User: The target is a DUF3562 domain-containing protein from Microbacterium: MAMEQVDFDVVVGEIVERLENRYPTKPKEAVRSAVESAYAHFARARVRDFLPVLIEREAKARLERPI

The starting nanobody is: EVQLVESGGGLVQAGDSLRLSCTASGRTFSTDFIAWFRQAPGKEREFVSVIKVSSGSTDYADSVRGRFSISADSAKNTVYLQMNSLKPEDTAVYYCAVPKKRGGYVSLYAEYYAHWGQGTQVTVSS

Predicted structure:
Amino acid sequence: MAMEQVDFDVVVGEIVERLENRYPTKPKEAVRSAVESAYAHFARARVRDFLPVLIEREAKARLERPI
Amino acid sequence: EVQLVESGGGLVQAGDSLRLSCTASGRTFSTDFIAWFRQAPGKEREFVSVIKVSSGSTDYADSVRGRFSISADSAKNTVYLQMNSLKPEDTAVYYCAVPKKRGGYVSLYAEYYAHWGQGTQVTVSS
Repeated sequence: MAMEQVDFDVVVGEIVERLENRYPTKPKEAVRSAVESAYAHFARARVRDFLPVLIEREAKARLERPI
Repeated sequence: EVQLVESGGGLVQAGDSLRLSCTASGRTFSTDFIAWFRQAPGKEREFVSVIKVSSGSTDYADSVRGRFSISADSAKNTVYLQMNSLKPEDTAVYYCAVPKKRGGYVSLYAEYYAHWGQGTQVTVSS
């Protein structure tokens, strides 16, 4: 398995911060939950080069779904 | 230290193709991420595509997936964006940039990128 040198916990933290800034009306826990769910979705994936943007895109989609 | 220059924009009709170039001044970027963004009047810069030059791996915004293709020529320090089946909604100034942080943390959001070129205008008439 080829490992990128990106620490996934660091990536999750950065994406949470980015999305909190973009969705200030969403509860912070909802933002974190969306990012963690997106991370879990891609954790088994073989695609490594773009994991940060894939996680970010999926979390954004989850935050934008109607409740 | 990286300086990027976009070129290849123009006025075309819907359905046409156009190829944009993003050239780095006197430097290889075989190990770097290079992204394309676009900005229509009154809108934020929107992510279009990204390539990891060293591996050739690519990613695309859903709005352009299947129509646009990003590639690199490391010998020429150039990244290309081939745009096929152009639509009026593709009209924008197109920019290339690299991520700000070491380690290549790519993002959908333009504020995490640097070394922006001056942009090249693409206008698609209906």

How does it sit on the target?

Reply: All structures and binding effects here are computed, not measured. Numbering runs sequentially along each chain, without an antibody scheme.

The binder's F33 in CDR1 and several CDR2 residues gather around a target loop bearing D49 and F50. CDR3 lies against the helices, where the binder's Y105, V106, L108, Y109 and Y112 supply packing. Salt bridges join binder K101 to target E14, and binder E44 and E111 to target R22.

User: Does S107Q compromise binding relative to the start?

Reply: Yes, predicted binding is far worse. This CDR3 serine hydrogen-bonds to target R18 and E56, and with glutamine no reliable pose emerges. The longer side chain may not fit between those partners.

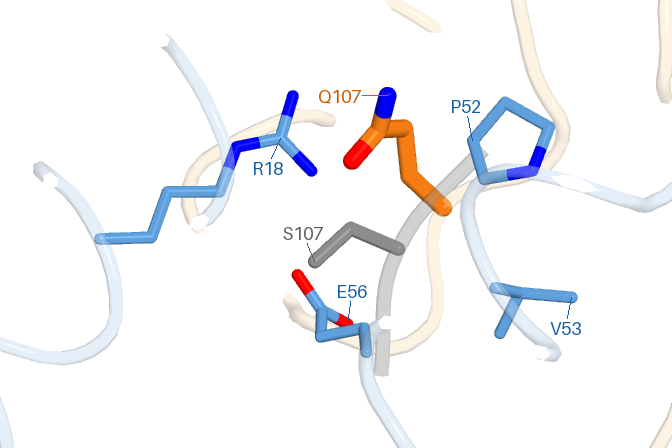
S107Q laid onto the earlier pose, with the old side chain gray, the new one orange, and target R18, P52, V53 and E56 blue. Only one of the repeated predictions is pictured each time, with dashes for its possible hydrogen bonds; the text follows the consensus of the predictions, so the two can differ.

User: If S57Y were built, would it beat the current lead?

Reply: Probably not; it is predicted to fall far short. The CDR2 serine hydrogen-bonds to target D49 and rests against D49 and F50. The variant cannot be placed confidently, perhaps because a rigid ring is awkward beside that loop.

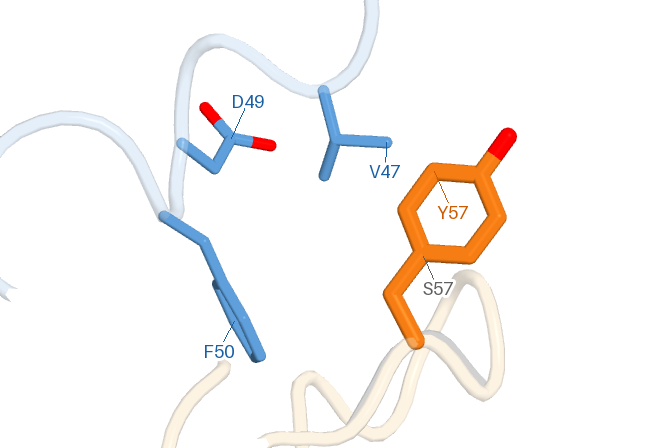
S57Y beside target V47, D49 and F50.

User: Does binding get worse or better with V50F?

Reply: Much worse, by the prediction. The binder's V50 in CDR2 meets target F50, and the substitution leaves the pose uncertain. Both side chains are hydrophobic, so extra bulk is the likelier problem.

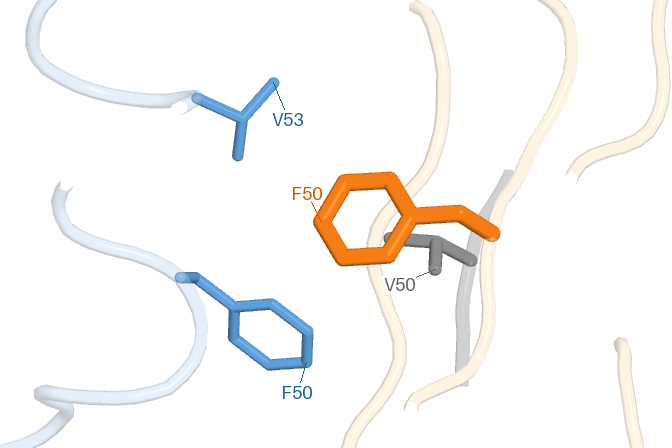
V50F with target F50 and V53.

User: Does K52Y weaken binding?

Reply: Yes, the computed loss is large. Tyrosine removes the charge behind this CDR2 lysine's salt bridge with target D49. That may be the cause, though there is no dependable pose to inspect.

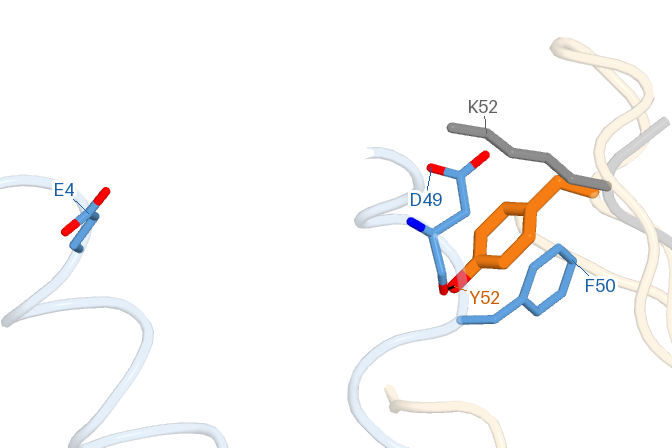
K52Y near target D49 and F50.

User: Would D59M beat the current lead?

Reply: Most likely, yes; predicted binding improves, and D59M is carried forward. The CDR2 aspartate touches target F50 and forms a salt bridge with target R57. Methionine gives up the bridge but keeps F50 and reaches target V53 and L54. Covering this hydrophobic patch appears to be worth more than the charge pair.

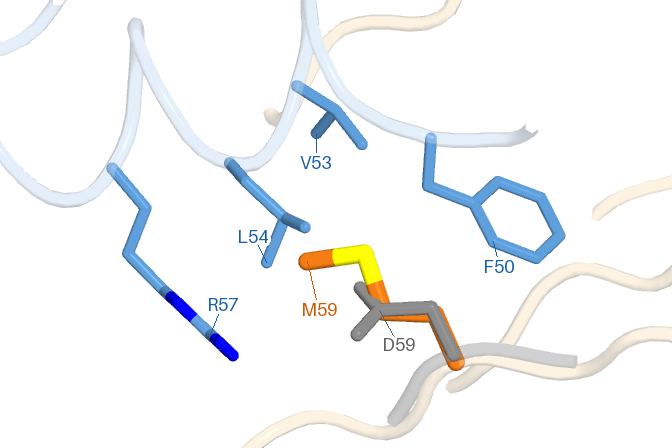
D59M with target F50, V53, L54 and R57.

User: Is binding worse or better with G103T and S107N together?

Reply: It is expected to be worse. In CDR3, G103 has no steady contact, and threonine only grazes target M3. Asparagine loses serine's hydrogen bonds to target R18 and E56, merely brushing P52 and V53.

The pose also shifts. Binder F33, Y105 and V106 gain contacts with target D49, while binder S55 loses its hydrogen bond there and S57 its packing. The bridge from binder E44 to target R22 goes too. This step cannot separate the two substitutions' effects.

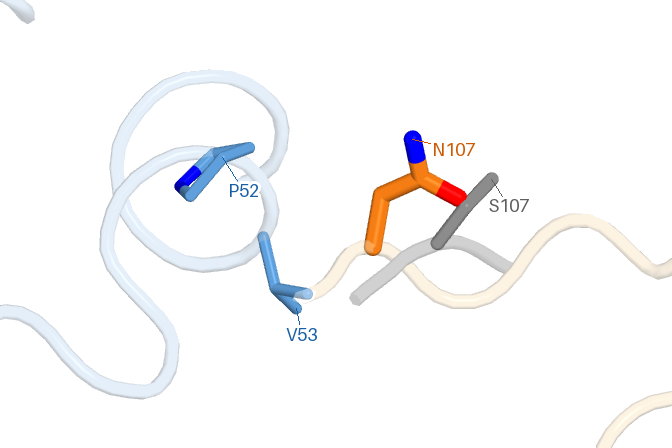
S107N near target P52 and V53, with the old binder laid onto the new pose.

User: Does Y109W compromise binding?

Reply: No, in the prediction it roughly matches the current lead, which keeps its tyrosine. That CDR3 ring lies against target L19, R22 and E56. Tryptophan retains these and adds target R18 and K60, so a larger ring seems to fit without bringing a benefit.

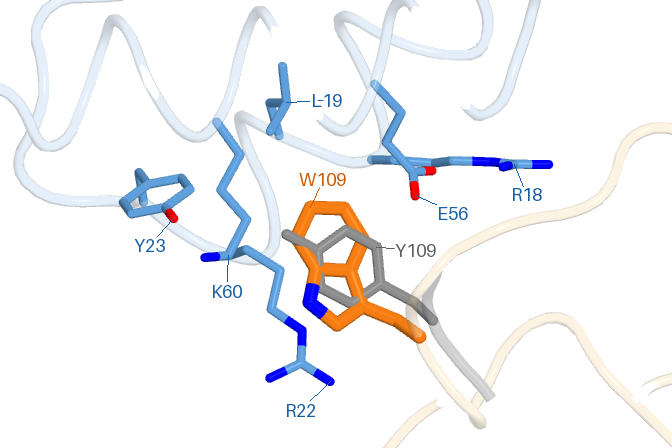
Y109W among target R18, L19, R22, E56 and K60.

User: Would Y109R outdo the current lead?

Reply: Probably not; modelled binding falls far short. The tyrosine's packing gives way to an uncertain pose. Arginine could in principle pair with target E56, but it lacks the aromatic ring and brings positive charge toward target R22.

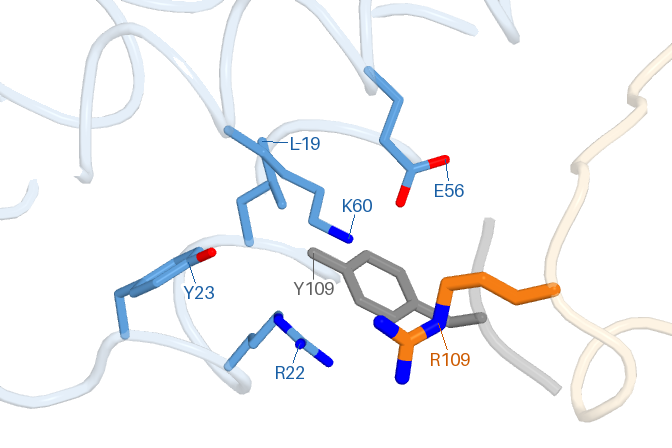
Y109R with target L19, R22, E56 and K60.

User: Which way does binding go with Y105W?

Reply: It is predicted to improve, and Y105W joins D59M in the current lead. Going into this step, the CDR3 tyrosine contacts target V11 and E14, with a backbone hydrogen bond to R18. Tryptophan keeps all that and adds target V10 and P52, suggesting that its broader ring covers this largely nonpolar surface better.

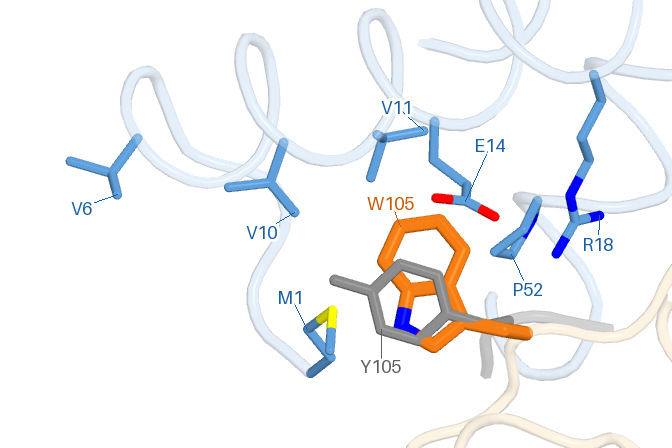
Y105W against target V10, V11, E14, R18 and P52.

User: Does E111M compromise binding?

Reply: Yes, severely, according to the prediction. The CDR3 glutamate forms a salt bridge with target R22, whereas methionine only skims target N21. Here, giving up a charge seems to buy almost no packing in return.

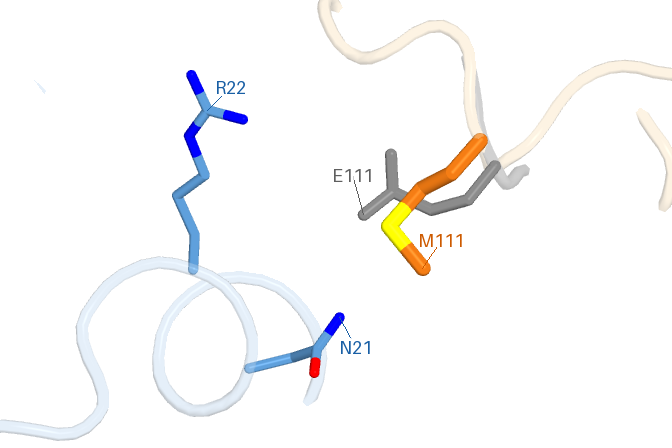
E111M beside target N21 and R22.

User: Assuming W105Q were built, would it beat the current lead?

Reply: Probably not; expected binding is far weaker. Glutamine keeps most of tryptophan's contacts and adds a hydrogen bond to target E14, but loses target V10. A polar bond apparently cannot replace a broad aromatic face.

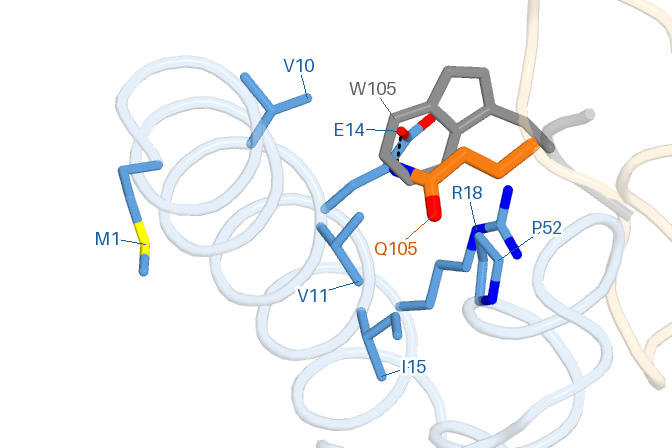
W105Q with target V10, V11, E14, R18 and P52.

User: Do F33Y and Y109N together make binding worse or better?

Reply: Far worse, as modelled. In the current lead, binder F33 meets target F50, and binder Y109 meets target L19, R22 and E56. The variant has no trustworthy pose. Losing the ring at 109 may matter, but neither substitution can be blamed alone.

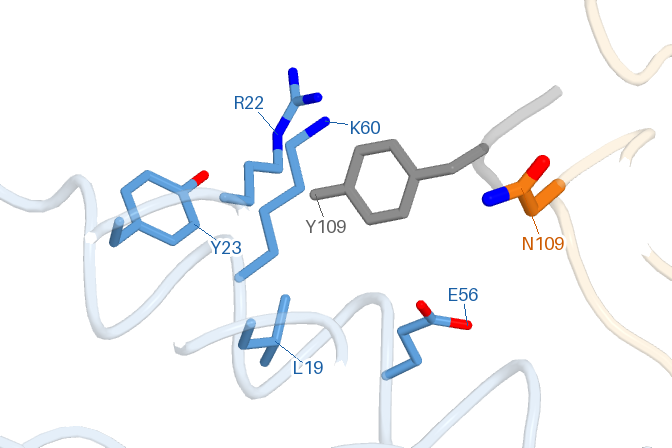
Y109N near target L19, R22 and E56.

User: Does S107Y hurt binding?

Reply: Yes, the predicted drop is large. Serine's hydrogen bonds to target R18 and E56 give way to an unresolved pose. A bulky ring probably crowds this site.

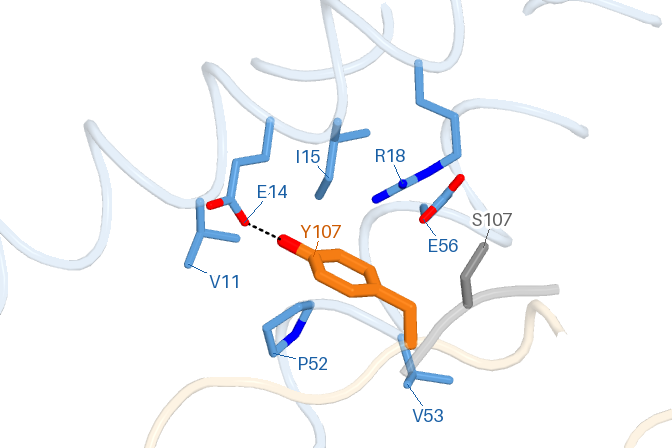
S107Y among target R18, P52, V53 and E56.

User: Would Y109D bind better than the current lead?

Reply: Probably not; it is computed to be far weaker, with no convincing pose. Aspartate removes the ring lying on target L19 and R22, and would put negative charge near target E56. With both charges faring badly and tryptophan tolerated, aromatic packing looks like the requirement.

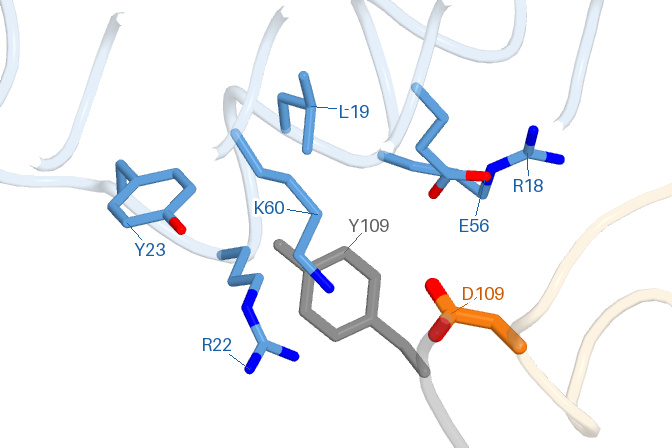
Y109D with target L19, R22, E56 and K60.

User: Is binding worse or better with S107G?

Reply: Much worse is the prediction, and the pose is uncertain. Glycine cannot crowd anything, but it lacks serine's hydroxyl for bonding to target R18 and E56, and may loosen the loop. The position seems to need both small size and hydrogen bonding.

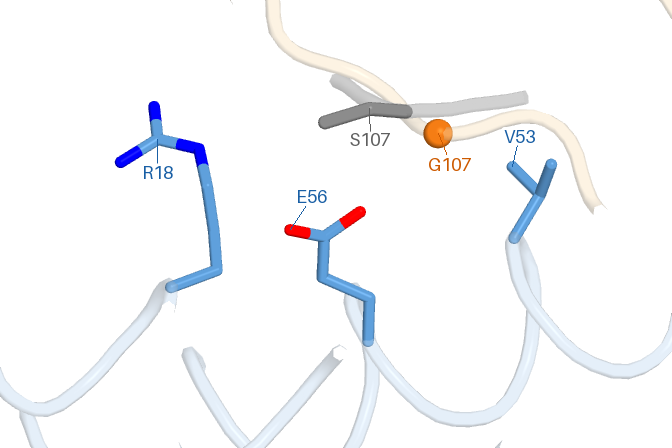
S107G beside target R18, V53 and E56.

User: Do S57R and T58N together compromise binding?

Reply: No, they are a predicted improvement, and both are kept. Binder S57 hydrogen-bonds to target D49 and touches D49 and F50. Arginine forms a salt bridge with D49 and lies along target V47 and F50, although binder S55 loses its hydrogen bond to D49. Binder residue 58 only grazes target F50 before and after. A flexible, positive side chain plausibly suits this loop better than tyrosine does, but the step does not isolate either substitution.

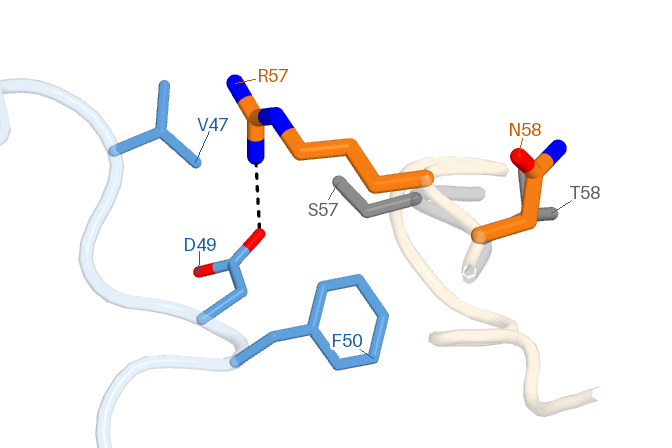
S57R and T58N with target V47, D49 and F50.

User: Which design is best overall?

Reply: The one carrying S57R, T58N, D59M and Y105W. It is predicted to bind far better than the start, with moderate confidence in its interface.

Its sequence is: EVQLVESGGGLVQAGDSLRLSCTASGRTFSTDFIAWFRQAPGKEREFVSVIKVSSGRNMYADSVRGRFSISADSAKNTVYLQMNSLKPEDTAVYYCAVPKKRGGWVSLYAEYYAHWGQGTQVTVSS

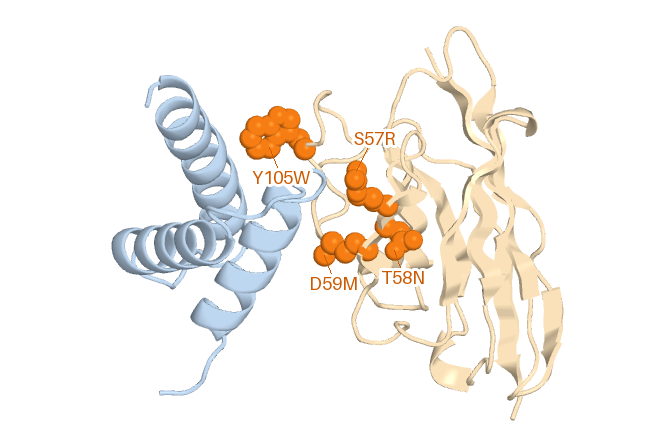
The whole final complex, with the target pale blue, the binder pale orange and the side chains that differ from the start as orange spheres.

User: What does this target want from a binder?

Reply: At the target's loop, the predictions favor positive side chains facing D49, supplied by binder K52 and R57, the latter tried only alongside N58. They also favor hydrophobic cover: binder F33 and a compact V50 on target F50, and binder M59, which in the final design lies against target V53, L54 and R57.

Along the helices, they favor a broad aromatic at binder 105 over target V10, V11 and P52, and tyrosine or tryptophan at binder 109 against target L19 and R22. Binder 107 does best as a serine bonding to target E56, and binder 111 as a glutamate paired with target R22.

On the binder, they argue against aromatic rings at 50, 52, 57 or 107, swapping the rings at 105 or 109 for polar or charged side chains, and removing the hydroxyl at 107 or the charge at 111.